# Nanobody design against a HigB family toxin

The target is a bacterial HigB family toxin from a type II toxin-antitoxin system.

Target sequence: MSLPVNNEWETSLKAWYKITKAAKWEHLLDLRQTFPSADSVGTCIVFNIHGNKCRLITRINFKWQLVYTLHVLDHAEYDNGRWKNDCDCD

Starting nanobody (VHH), numbered sequentially along the chain: QVQLQESGGGLVQAGGSLRLSCAASGHTSSAHARGWFRQAPGKEREFVGAIIWLAGITSYADSVKDRFTISRDNAKNTVYLEMNNLKPEDTAVYYCAAGNMVIRGGKLFIPPHYWGQGTQVTVSS

Computed backbone of the complex, before any changes:
Amino acid sequence: MSLPVNNEWETSLKAWYKITKAAKWEHLLDLRQTFPSADSVGTCIVFNIHGNKCRLITRINFKWQLVYTLHVLDHAEYDNGRWKNDCDCD
Amino acid sequence: QVQLQESGGGLVQAGGSLRLSCAASGHTSSAHARGWFRQAPGKEREFVGAIIWLAGITSYADSVKDRFTISRDNAKNTVYLEMNNLKPEDTAVYYCAAGNMVIRGGKLFIPPHYWGQGTQVTVSS
């Protein structure tokens, strides 16, 4: 599936980036104060962007303050679960 | 796999302008950041600027800030580097790159997974 060609998610992704860029989270609990719906799945942290219409799959190293984006998924791609292959979920 | 093809390089006089293009093809959904790097003869490849594809957020190296602009055309899956007020020190091979984005210390980085073949930009005095 190709990424959307319209700007539907742009405003929400910009907001996520602005907040995340400024954040200094020490662990998942800190992060969940900022993004209460964020969840950990294996080695990944999942953000809900633009309601449930976009899921942003990340890996975060709290020690080095690194945020890696792995996938930007629509609802159907998220539900099929193939992204979990990158998250060490077994 | 993502394939990247640069175009638009050439010879330009100092103070001039040039626009580079980078068209992407293949499975681009996992390479949601695009960027430009450059390499002058005898020097290390250096970061020029980047764009987060879906968010439209740009970041630039200090040396090109206010002179270079990155934009995108979603329909053509193409990123552009518009270079203004060019200086002889901008002479380099310019590479398009694609990958995931990394946020570190409040700054945006692209650890490049894919590279184009490069396009030469030469700025004469």

Every structure here, and every gain, loss or lack of effect, is a computational estimate rather than a measurement.

Step 1. It seems that mutating binder His32 to Thr, in CDR1, is inconsequential for predicted binding. Histidine hydrogen-bonds to target Thr69 and rests against Thr69 and Leu70. Threonine keeps the bond and trades Leu70 for His71, which suggests that a smaller polar group can do similar work. The starting design remains the parent, the best design so far, on which each step builds.

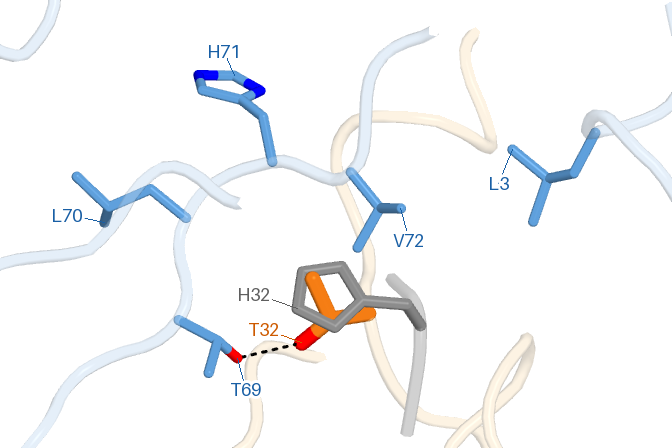
His32 to Thr near target Thr69, Leu70 and His71, with the old side chain gray, the new one orange and target residues blue. Dashes in these pictures mark polar contacts in a single prediction; the discussion ignores those that don't recur across predictions.

Step 2. With Leu54 to Met in CDR2 and Ile103 to Tyr in CDR3, the binder is predicted to hold the target far less firmly. In the parent, Leu54 contacts target Trp9, Leu13 and Val72, while Ile103 nestles against target helix residues Trp16, Tyr17, Thr20 and Lys21. The variant cannot be placed reliably. Tyrosine may crowd the helix, but either mutation could be responsible.

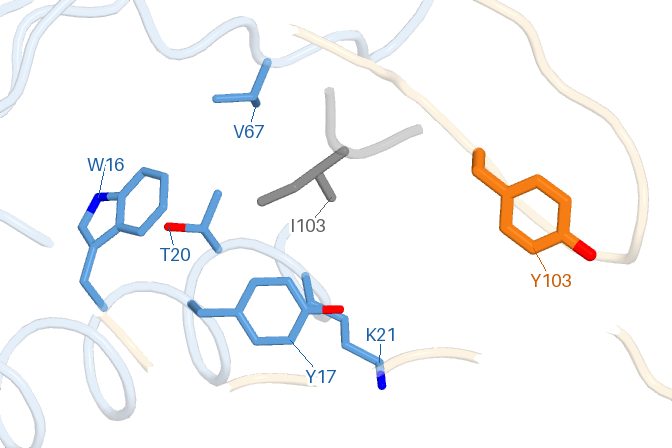
Ile103 to Tyr, overlaid on the parent's pose, near target Trp16, Tyr17, Thr20 and Lys21.

Step 3. The binder is modified through Ser29 to Leu in CDR1 and Leu54 to Met, and its predicted affinity falls. Ser29 only grazes target Met1, whereas leucine lies against Met1 and Leu3. However, Met54 loses target Leu13, and binder Ile103 loses target Thr20. These helix contacts may matter more than those gained at the target's N-terminus, though neither mutation is tested alone.

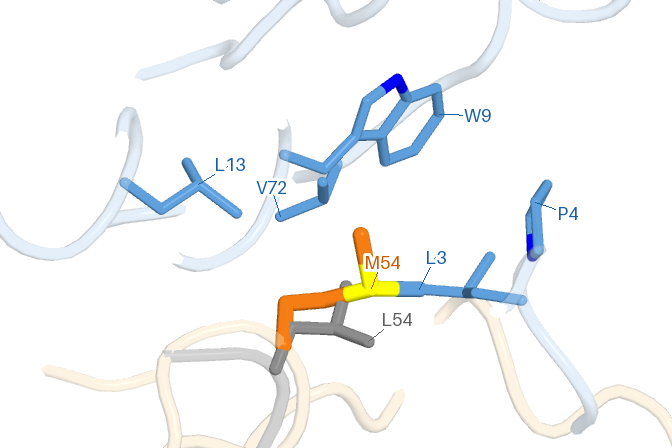
Leu54 to Met near target Trp9, Leu13 and Val72.

Step 4. It seems that Leu54 to Pro, when placed in the parent, is unfavorable to predicted binding. No dependable model of the complex emerges. Proline probably cannot match leucine's reach toward target Trp9, Leu13 and Val72, and its constrained backbone may reshape CDR2.

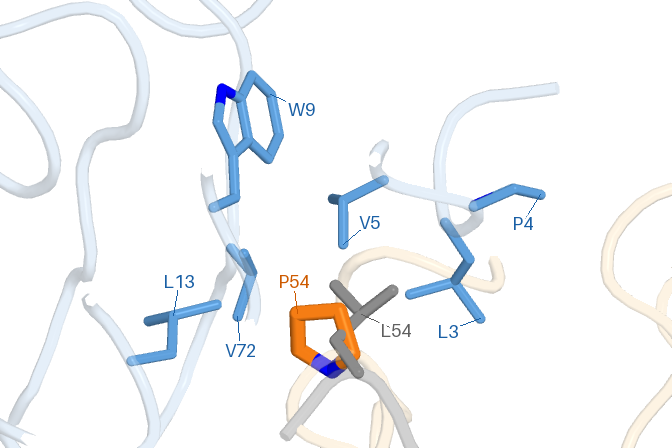
Leu54 to Pro beside target Trp9, Leu13 and Val72.

Step 5. With His32 to Ser in CDR1 and Ala55 to Ser in CDR2, the binder is expected to hold the target far less firmly. The parent's His32 bonds to target Thr69 and its Ala55 touches target Leu13, but the variant's placement is uncertain. Serine might offer too little surface at 32, or bury a hydroxyl against leucine at 55; the effects cannot be separated.

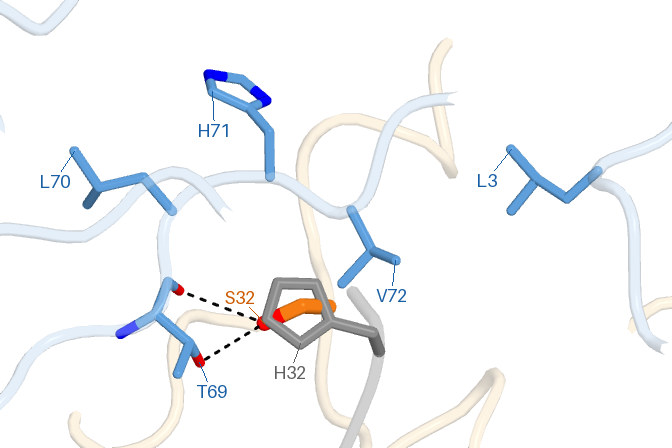
His32 to Ser near target Thr69, Leu70 and His71.

Step 6. The binder is modified through Ile57 to Trp in CDR2, and its computed affinity falls. Isoleucine lies against Lys14 and Tyr17 on the target helix. The variant has no trustworthy pose, so poor fit of the much larger indole is only a possible cause.

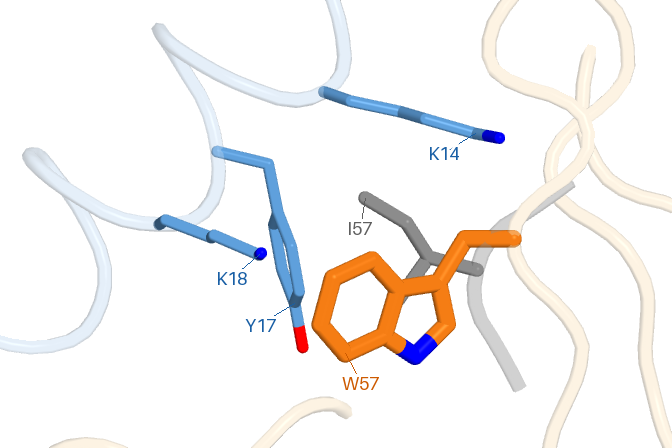
Ile57 to Trp near target Lys14, Tyr17 and Lys18.

Step 7. Placed in the parent, Ser29 to Arg seems inconsequential for predicted binding. Where serine brushes target Met1, arginine skims target Leu3, Leu70, His71, Leu73 and Glu77. It forms no salt bridge, and such glancing contacts apparently add little. The parent is unchanged.

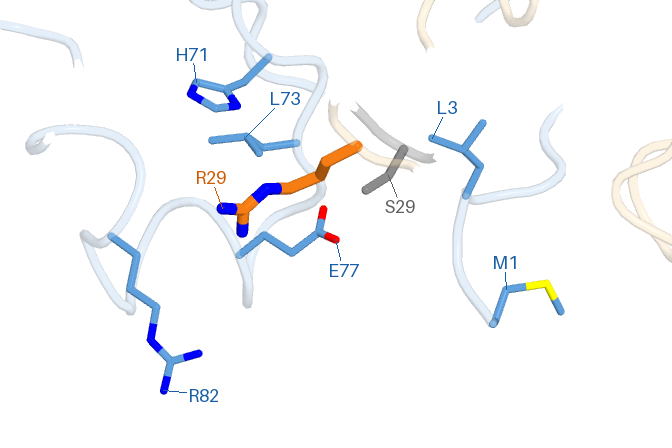
Ser29 to Arg near target Met1, Leu3, His71, Leu73 and Glu77.

Step 8. With Ile57 to Tyr, the binder is predicted to hold the target less firmly. Isoleucine's contacts with target Lys14 and Tyr17 give way to an uncertain arrangement. Aromatic rings can stack, but having Tyr17 nearby does not guarantee a suitable geometry.

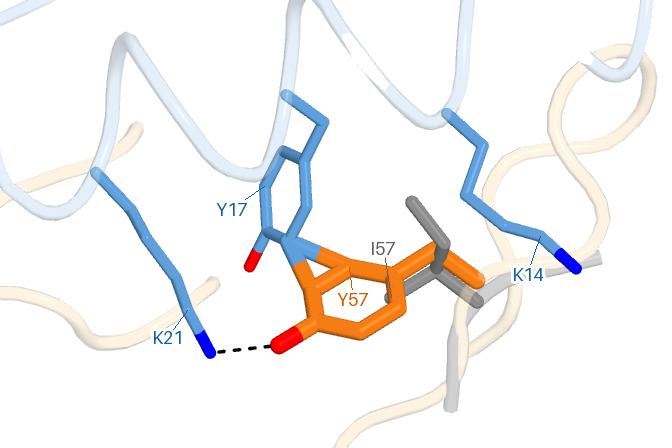
Ile57 to Tyr beside target Lys14, Tyr17 and Lys21.

Step 9. The binder is modified through Ile57 to His, and its modelled affinity falls. Again the complex is poorly defined. Tryptophan, tyrosine and the smaller histidine all lose ground, so the surface formed by target Lys14 and Tyr17 may suit a branched aliphatic chain better than a flat ring.

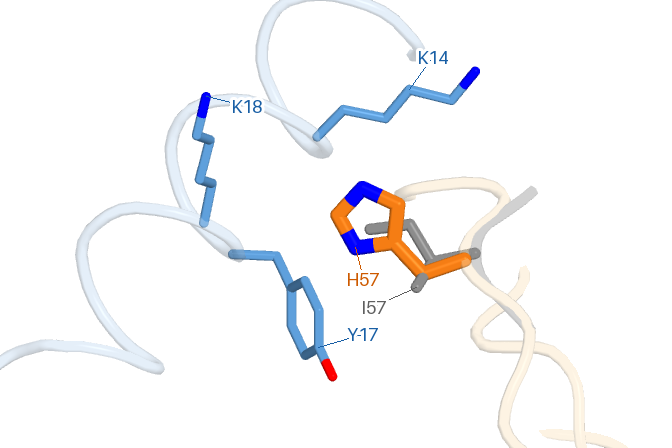
Ile57 to His, overlaid on the parent's pose, near target Lys14, Tyr17 and Lys18.

Step 10. It seems that Leu54 to Phe makes little difference to predicted binding. Phenylalanine keeps target Leu13 and Val72 but loses Trp9, while binder Thr28 gains a hydrogen bond to the backbone of target Met1. This hydrophobic patch appears to accept a phenyl ring without rewarding it, and the parent keeps leucine.

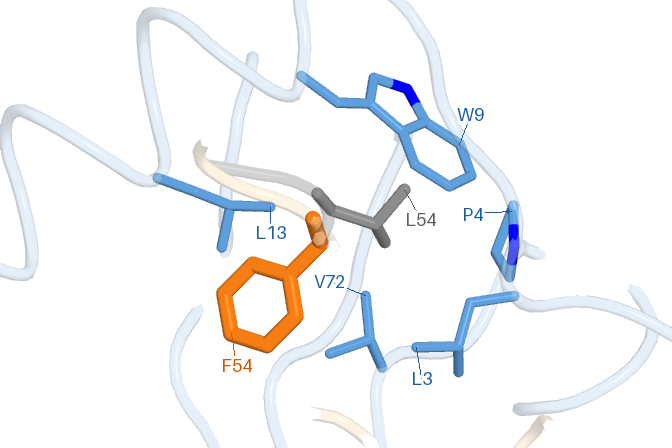
Leu54 to Phe near target Trp9, Leu13 and Val72.

Step 11. With Met101 to Phe in CDR3, the binder is predicted to hold the target more firmly. Both residues contact target Trp16 and Thr69 and bond to Thr69 through their backbone; elsewhere, binder His32 loses target Leu70. The contacts alone do not explain the gain, though a rigid ring may fit against Trp16 better than flexible methionine. This variant becomes the parent.

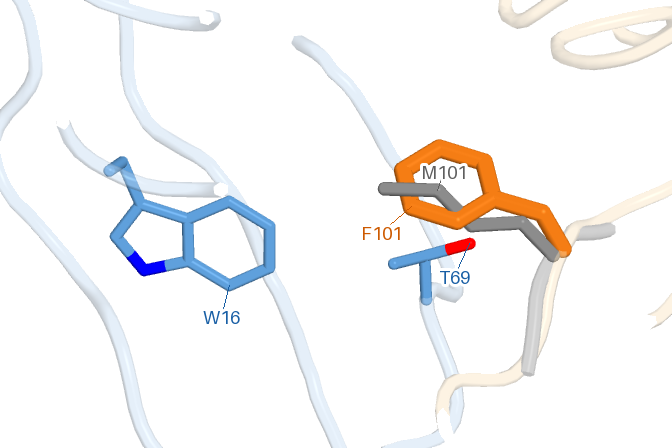
Met101 to Phe beside target Trp16 and Thr69.

Step 12. The binder is modified through Ile103 to Trp, and its predicted affinity falls sharply. Isoleucine fits against the target helix while its backbone bonds to Val67 on a target strand. The variant yields no reliable complex. Together with step 2, this suggests there is little room for a large ring between helix and strand.

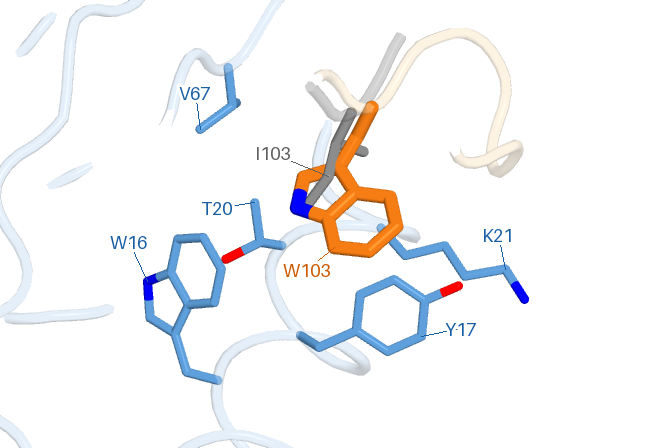
Ile103 to Trp near target Trp16, Tyr17, Thr20, Lys21 and Val67.

Step 13. It seems that Leu54 to Trp, when placed in the parent, is unfavorable to computed binding. Tryptophan keeps target Leu13 and Val72 and exchanges Leu3 for Trp16, while binder Phe101 loses its own contact with Trp16. The indole may compete with Phe101 for space, outweighing new contacts from binder Trp53 to target Leu3 and Val5.

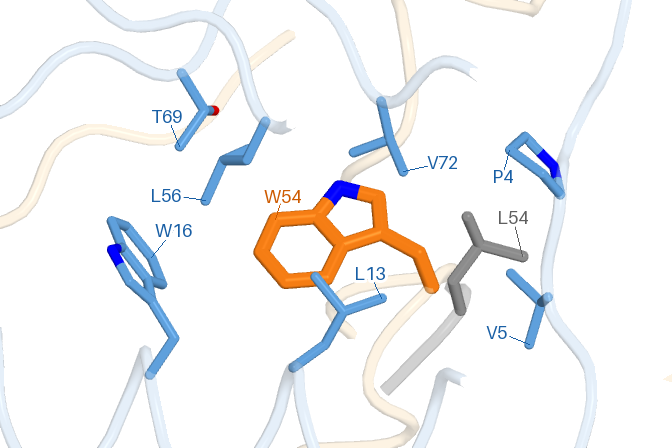
Leu54 to Trp near target Leu13, Trp16 and Val72.

Step 14. With Pro111 to Asp in CDR3, the binder is expected to hold the target far more firmly. Proline has no lasting target contact, and aspartate only grazes target Tyr68. Binder Leu108 picks up target Tyr17, while binder His32 loses contacts with target Leu70 and His71. These shifts hardly explain so large a gain; removing proline may let CDR3 settle better, or the carboxylate may suit the tyrosine hydroxyl. Asp111 joins Phe101 in the parent.

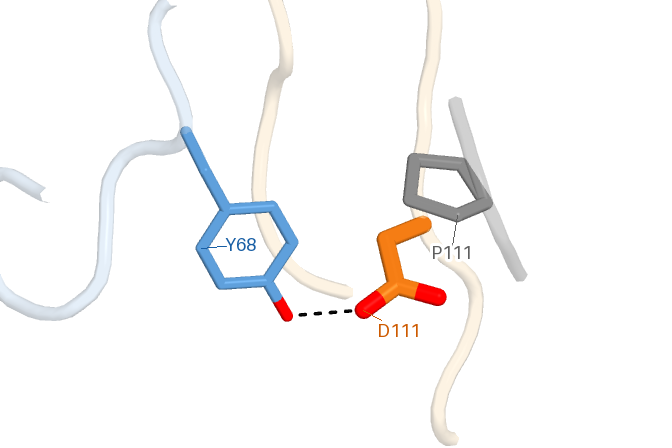
Pro111 to Asp near target Tyr68.

Step 15. The binder is modified through Arg104 to Leu and Ile110 to Val, both in CDR3, and its predicted affinity rises. Position 104 stays against target Leu66, and position 110 has no stable contact before or after. Binder Asn100 shifts from target Thr69 to Tyr68, binder Phe101 loses a hydrogen bond to Thr69, and binder His32 gains contacts with target Thr69 and His71. Leucine plausibly suits nonpolar Leu66 better than charged arginine does, but neither mutation can be credited alone. Both enter the parent.

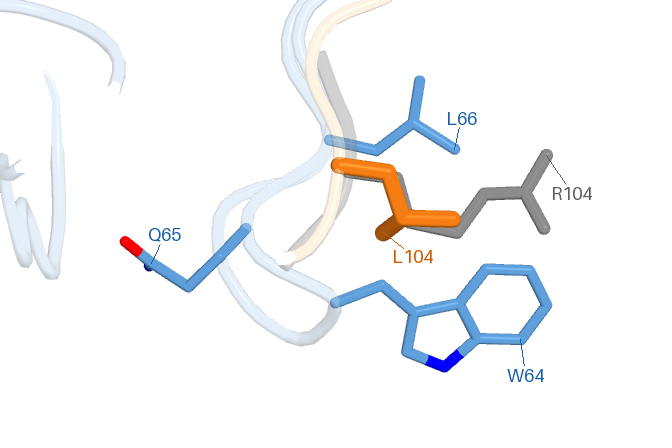
Arg104 to Leu near target Trp64, Gln65 and Leu66.

Step 16. It seems that Leu104 to Ile is inconsequential for predicted binding. Either isomer rests on target Leu66, suggesting that the exact branching matters little. Binder His32, Asn100 and Phe101 gain hydrogen bonds to target Thr69, while binder Ile103 loses target Thr20. The parent keeps leucine.

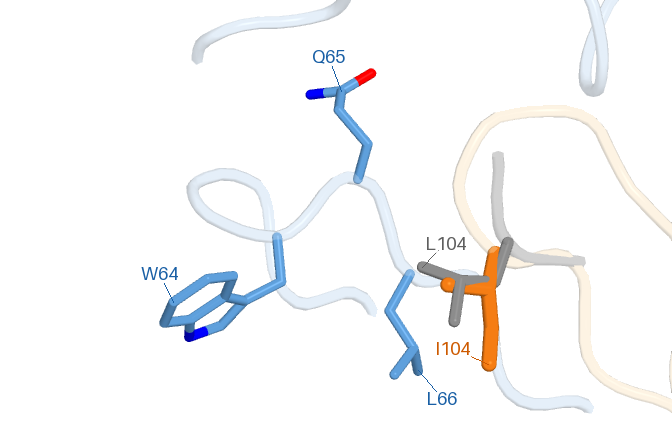
Leu104 to Ile beside target Trp64, Gln65 and Leu66.

The best design overall comes from step 15 and carries Met101 to Phe, Arg104 to Leu, Ile110 to Val and Pro111 to Asp. It is predicted to bind far better than the start, with a confidently modelled interface.

Final sequence: QVQLQESGGGLVQAGGSLRLSCAASGHTSSAHARGWFRQAPGKEREFVGAIIWLAGITSYADSVKDRFTISRDNAKNTVYLEMNNLKPEDTAVYYCAAGNFVILGGKLFVDPHYWGQGTQVTVSS

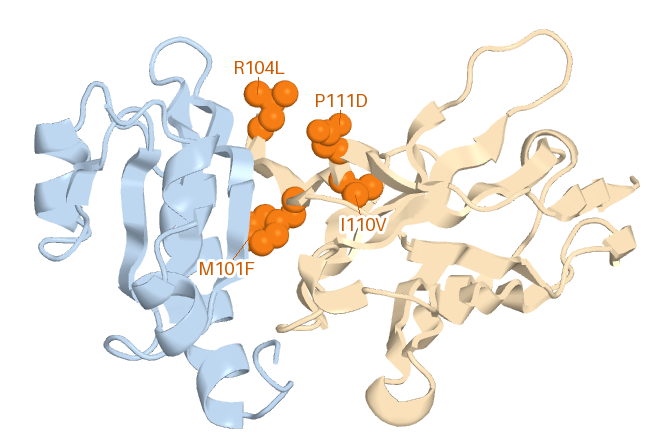
The whole final complex, with the target pale blue, the binder pale orange and side chains that differ from the start as orange spheres.

The predictions favor a binder whose CDR3 pairs with the target strand, backbone to backbone, from position 101 to Thr69 and from 103 to Val67, while presenting hydrophobic side chains to the helix. Phenylalanine is preferred to methionine at 101, against target Trp16, and isoleucine suits 103, against target Trp16, Tyr17, Thr20 and Lys21. Leucine or isoleucine serves at 104, beside target Leu66. Aspartate is strongly preferred to proline at 111; in the final model, it and binder Asn100 hydrogen-bond to target Tyr68.

Outside CDR3, the predictions favor leucine or phenylalanine at 54, against target Leu13, isoleucine at 57, against target Lys14 and Tyr17, and histidine or threonine at 32, bonding to target Thr69. They disfavor aromatic rings at 57, proline or tryptophan at 54, and tryptophan at 103. Tyrosine at 103, methionine at 54, leucine at 29 and serine at 32 or 55 also call for caution, though each appears only in a double mutant.